The target is a RusA-like resolvase.

Target sequence: MSPEHTLALDWTSPPLTENQRLNRWERARRVRDVRATTALWGRRIRGARRVEVILTWVVADARKRDEDNVVPTLKALCDGLVDAGVVPDDTPRYMVKRMPVVALRRGARPHMELLVRVLDVPTSDVSASMTTEANASQRKAEA

Starting minibinder: SELERVARSAAERFGMSPESARNAVRILFEDEPAIAEELRRTGRLSPEARRALREVIEEFRRLQ

Folding the sequences together gives this model.
């Protein structure tokens, strides 16, 4: 239905990072929790032919942060989208995973946001959708 | 508030971090607006609403 779906995530920092020092039980628990989040949320996007996935970490200061360290959180979120049946698997045929974004918003509380954009409309809609994106920014209104 | 109370209960029962529990509960309330409205209005969840919340969270906790 909607071509864009946005999930606000109440994590002030990524729960999974490349350089964490966690025992294996704690890391496994975090992977499970992150994956379950999108397994639950993704039910509203079931049966998409292809999606684009963009994870944003909203921060309130300009301290240096390496976007690569956010990738493990994105991976677990994407696994959850597959669990929910959004797409059959997370290979590039079905899922375009963009590099995570660190976005500075002074005055905002730090958090994370996941954007899932539905790609590849049904064949009968292809010619109609060539004129594109007239309403894109208005459609998504989950907040 | 009541959302935070429900999330704290879920975090304890299912071994979730507080933040992840809040995310899960918020998502469930978006999918079940009648439950969210009942909680906002009365401060309570019916037994049916509590069971539905538990079942959805438990279903996904079995994932590796």
């Amino acid at each position: 239905m909607s071509p864009e779906h946005t999930l606000a995530l109440d994590w002030t920092s990524p729960p999974l990072t490349e350089n964490q020092r966690l025992n294996r039980w704690e890391r496994a628990r975090r992977v499970r929790d992150v994956r379950a989040t999108t397994a639950l949320w993704g039910r509203r996007i079931r049966g998409a032919r292809r999606v684009e996935v963009i994870l944003t970490w909203v921060v309130a200061d300009a301290r240096k942060r390496d976007e690569d360290n956010v990738v493990p959180t994105l991976k677990a979120l994407c696994d959850g989208l597959v669990d929910a049946g959004v797409v059959p698997d997370d290979t590039p045929r079905y899922m375009v995973k963009r590099m995570p974004v660190v976005a500075l918003r002074r005055g905002a509380r730090p958090h994370m946001e996941l954007l899932v954009r539905v790609l590849d409309v049904p064949t009968s809609d292809v010619s109609a959708s060539m004129t594109t994106e007239a309403n894109a920014s208005q459609r998504k209104a989950e907040a | 508030s009541e959302l935070e109370r429900v999330a704290r209960s879920a975090a304890e029962r299912f071994g979730m971090s507080p933040e992840s529990a809040r995310n899960a509960v918020r998502i469930l309330f978006e999918d079940e607006p009648a439950i969210a409205e009942e909680l906002r209005r009365t401060g309570r969840l019916s037994p049916e609403a509590r069971r539905a919340l538990r079942e959805v969270i438990e279903e996904f906790r079995r994932l590796q």

Every structure and binding effect described here is a computer prediction, and none has been measured.

What does S20V+A24V do to the starting design? It gives a far poorer predicted binder, so the start remains the template, the design on which new variants are built. In the binder's second helix, Ser20 hydrogen-bonds to target Trp11 and rests against Asp33, while binder Ala24 grazes target Leu40. Valine cannot keep that hydrogen bond, but the variant has no reliable pose, and neither mutation can be blamed alone.

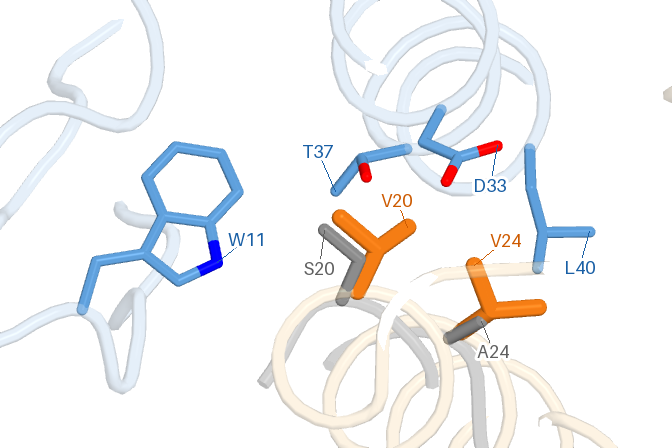
S20V+A24V, with old side chains in gray, new ones in orange, and target Trp11, Asp33, Thr37 and Leu40 in blue. Throughout, dashed lines are the polar contacts of just the one model drawn; the description keeps to bonds found in a majority of the models.

How does E19K+A24G+L28I+L63F fare? It is predicted to impair binding. Binder Phe63 adds contact with target Ala36 and Ala39, but binder Lys19 brings a positive charge near target Arg109, and binder Ser20 loses its hydrogen bond. Repulsion, or a helix loosened by glycine, may outweigh the extra packing.

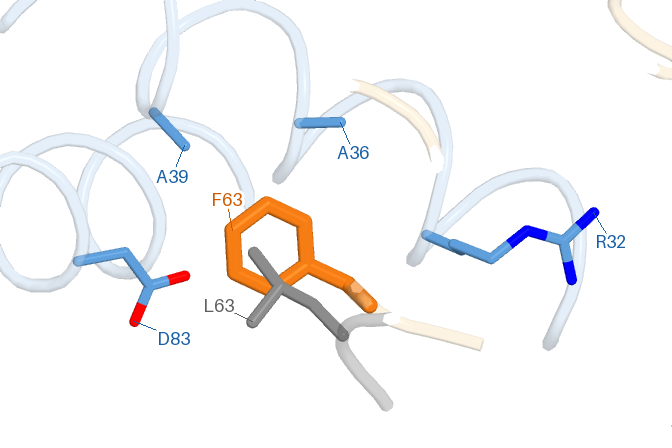
L63F beside target Arg32, Ala36, Ala39 and Asp83.

Does the charge reversal R61E matter? Predicted binding is about the same, and the template stays. Neither side chain makes lasting contact with the target from this spot in the binder's fourth helix.

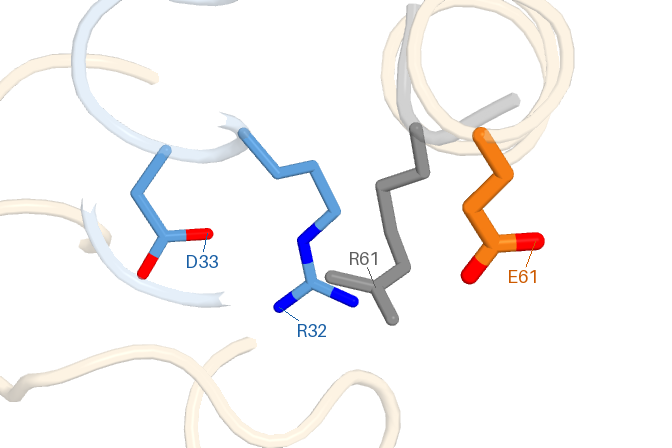
R61E with target Arg32 and Asp33.

What about E19S+N23Q? The pair is expected to hurt badly. In the template, binder Glu19 lies against target Asp10 and Trp11, and binder Asn23 touches target Leu9 and hydrogen-bonds to the Asp10 backbone. The variant cannot be placed with confidence; perhaps serine is too short for the packing, or glutamine too long for the bond.

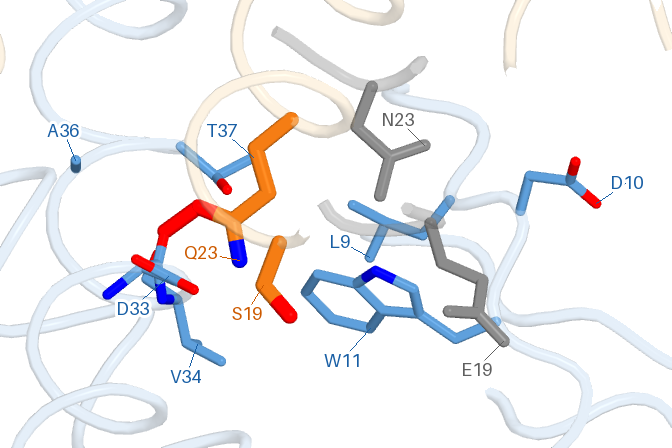
E19S+N23Q with nearby target residues, including Leu9, Asp10 and Trp11.

How does D31K+E59D compare? It is a far poorer predicted binder, with no dependable pose. Binder Asp31 normally forms a salt bridge with target Arg44, whereas binder Glu59 has no steady partner in this template. Lysine facing arginine is therefore the likelier culprit.

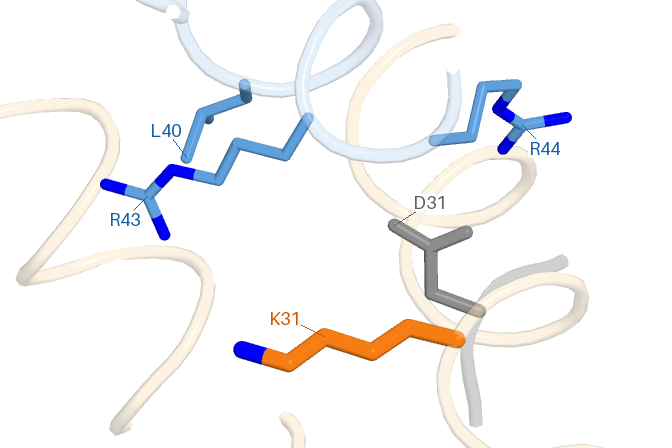
D31K near target Leu40, Arg43 and Arg44.

What happens with E30N alone? It is predicted to impair binding and leaves the pose uncertain. Binder Glu30 also pairs with target Arg44, and the shorter, neutral asparagine presumably cannot replace that attraction.

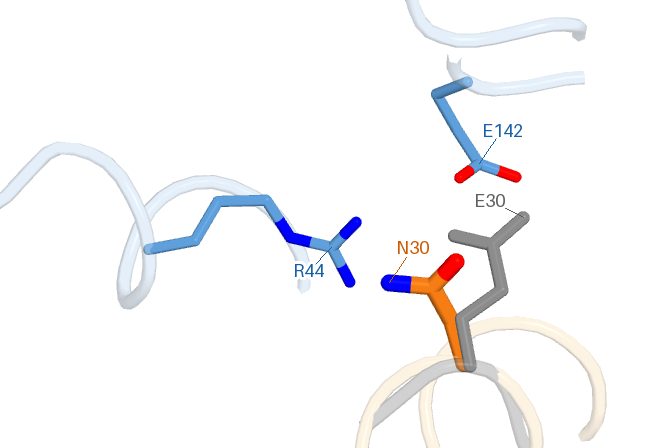
E30N laid onto the template's pose, with target Arg44 and Glu142.

Where does R26S+F60N lead? It yields a poorer predicted binder. Binder Arg26 hydrogen-bonds to the backbone of target Ala8, and binder Phe60 covers target Ala36. The smaller, polar replacements keep neither contact, and new packing between binder Ile27 and target Thr37 apparently does not compensate.

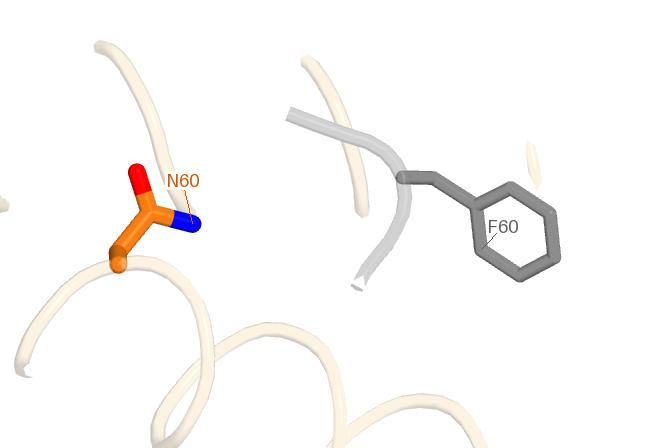
F60N, with the old binder laid onto the new pose.

What is the effect of D31L? It is expected to hurt greatly, and no convincing pose emerges. Leucine resembles aspartate in shape but cannot form the salt bridge to target Arg44. Together with the lysine variant, this suggests that the negative charge itself matters.

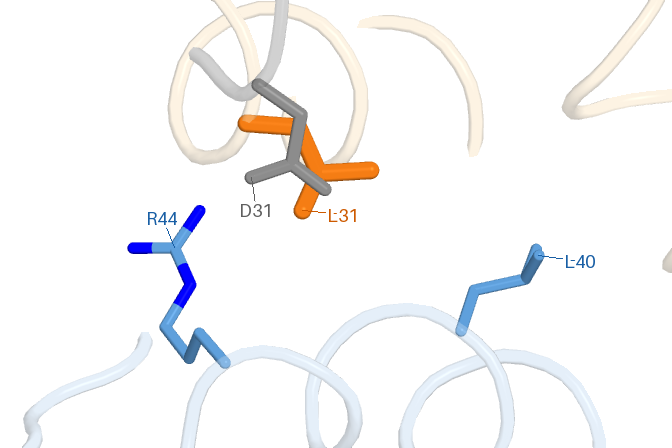
D31L beside target Leu40 and Arg44.

How does E4D+A24V turn out? It is a better predicted binder and becomes the template. Binder position 4 stays off the interface, while Val24 brushes target Thr37 as well as Leu40. Binder Glu19 gains a hydrogen bond to the backbone of target Thr12, and binder Arg26 a salt bridge to target Asp10, though binder Asn23 stops packing against that aspartate. Valine may seat the helix better, but its effect is not isolated.

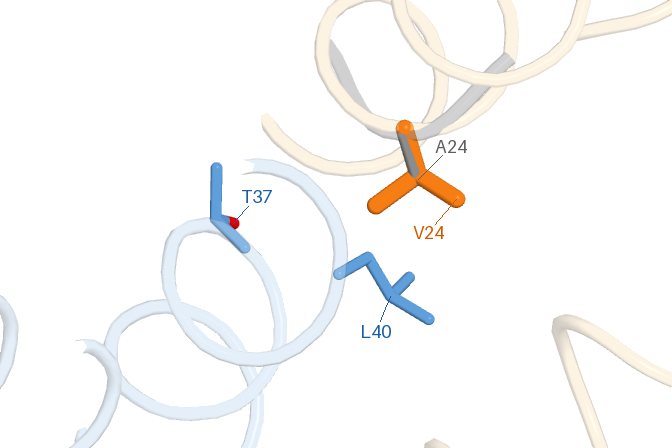
A24V with target Thr37 and Leu40.

What comes of E19R+S20V+E30L+F60N? The set is predicted to impair binding severely, with no trustworthy pose. It replaces binder side chains that engage target Asp10, Trp11, Arg44 and Ala36. Losing binder Glu30 is already unfavorable alone, but the blame here cannot be apportioned.

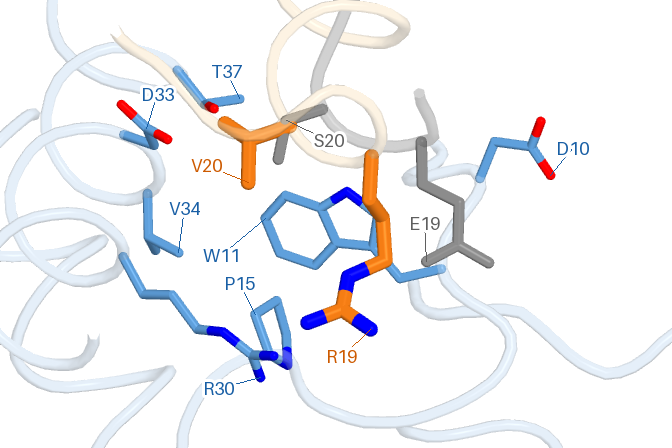
E19R+S20V among target residues including Asp10, Trp11 and Asp33.

Does F60L make a difference? Predicted binding is essentially unchanged, and the mutation is not kept. Leucine still rests on target Ala36, although binder Glu19 loses its bond to the target Thr12 backbone. A nonpolar side chain seems sufficient here, with or without a ring.

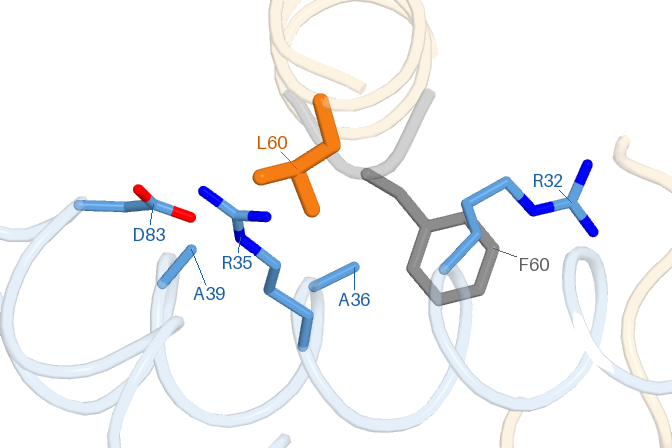
F60L, with the old binder laid onto the new pose, near target Arg32, Ala36 and Ala39.

What does E2P+L3M do? It is expected to help and is carried forward. These positions at the start of the binder's first helix have no stable target contact before or after, and a salt bridge that the preceding template makes between binder Glu59 and target Arg43 disappears. Proline often suits a helix's first turn, but the contacts do not explain the gain.

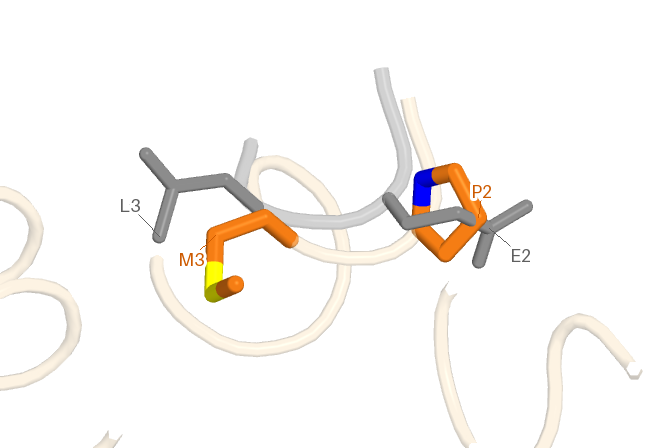
E2P+L3M in the binder.

And A11I+A34S? This variant is a poorer predicted binder. The positions, in the binder's first and third helices, stay clear of the target in both designs, so the contacts offer no reason. The binder's own fold may be disturbed.

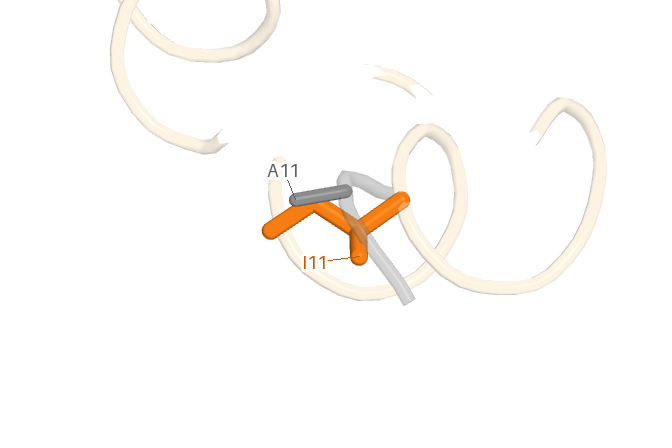
A11I in the binder.

How does M16T+V24Y perform? It is predicted to impair binding. Binder Thr16 hydrogen-bonds to target Asp33, which methionine simply leans on. Binder Tyr24 bonds to the backbone of that aspartate and presses against target Ala36 and Thr37. New contacts need not mean a better fit: tyrosine may be too bulky here, or the methionine may be missed.

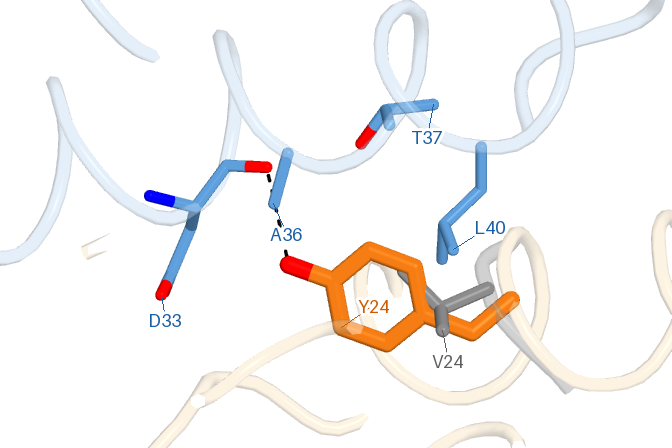
V24Y with target Asp33, Ala36, Thr37 and Leu40.

What does S20V do by itself on this template? It makes a far better predicted binder and is adopted. The serine's hydrogen bond to target Trp11 gives way to valine packing against target Asp33, and the pose shifts. Binder Arg22, Arg26 and Glu59 gain packing against target Asp10, Ala8 and Leu40, respectively, while binder Met16 leaves target Asp33 and binder Glu19 loses its bonds to target Thr12.

The new seating may account for the gain. Yet Val20 and Val24 together fare very badly in the starting binder, and only E2P+L3M+E4D separates that variant from this one. The effect of these valines thus appears to depend on residues away from the interface, in a way the contacts do not reveal.

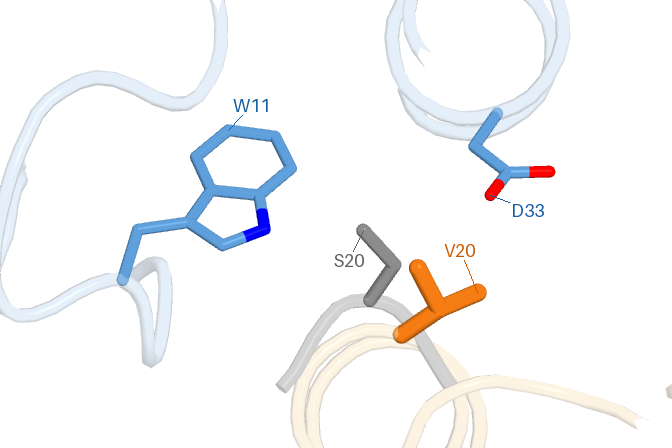
S20V beside target Trp11 and Asp33.

What follows from E32Q+V56A? The pair is expected to hurt. Binder position 32 has no regular target contact either way, but binder Val56 sits against target Leu40, which alanine scarcely reaches. The thinner hydrophobic packing probably costs more than is gained from a new hydrogen bond between the binder Ile27 backbone and target Arg44.

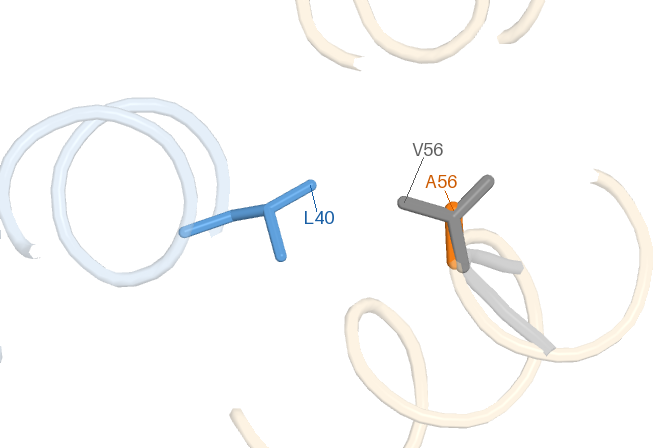
V56A with target Leu40.

How does S17E+E32Q+A36G+A49G compare? It is predicted to improve binding and becomes the template. Binder Ser17, in a loop, has no steady partner in the preceding design, whereas Glu17 lies along target Arg29 and forms a salt bridge with it. The other mutated positions remain off the interface, and binder Glu59 loses its packing against target Leu40. The new charge pair is the most plausible cause, though no variant tests it alone.

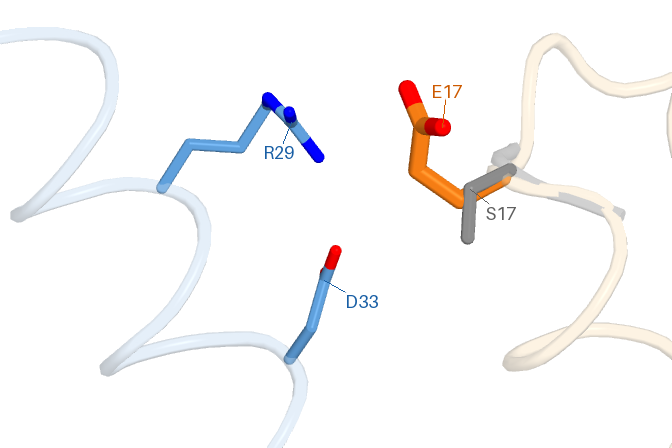
S17E with target Arg29 and Asp33.

This template is the best design overall, a far better predicted binder than the start, with a confidently modelled interface. It carries E2P+L3M+E4D+S17E+S20V+A24V+E32Q+A36G+A49G.

Final sequence: SPMDRVARSAAERFGMEPEVARNVVRILFEDQPAIGEELRRTGRLSPEGRRALREVIEEFRRLQ

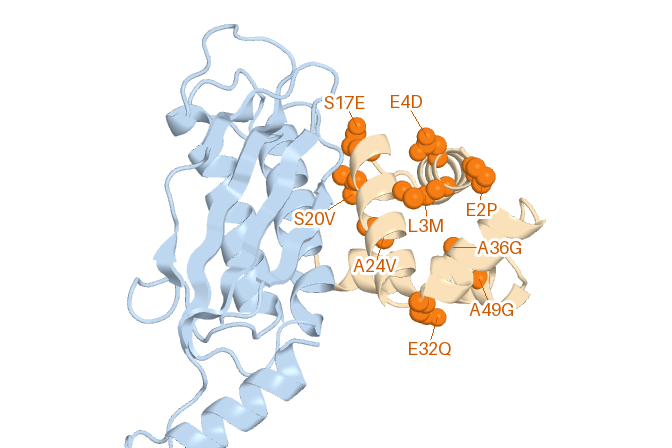
The final complex, with the target in pale blue, the binder in pale orange and side chains that differ from the start as orange spheres.

For this target, the predictions favor an interface centered on the binder's second helix. Acidic residues at binder positions 30 and 31 pair with target Arg44, and nonpolar binder Ile27 nestles against target Leu7, Leu40 and Trp41. Binder Glu19, Arg22, Asn23 and Arg26 hold the target stretch from Ala8 to Trp11 through packing, hydrogen bonds to its backbone and salt bridges to Asp10. In the final background, compact valines suit binder positions 20 and 24, and glutamate at 17 complements target Arg29. The fourth helix supplies hydrophobic side chains at 56, 60 and 63 for target Ala36, Ala39 and Leu40, while binder Glu59 pairs with target Arg43.

The predictions argue most clearly against removing the negative charges facing target Arg44. Less certainly, since these mutations come in combination, they disfavor a positive charge at binder position 19, glutamine at 23, glycine or tyrosine at 24, and small side chains at 26, 56 or 60.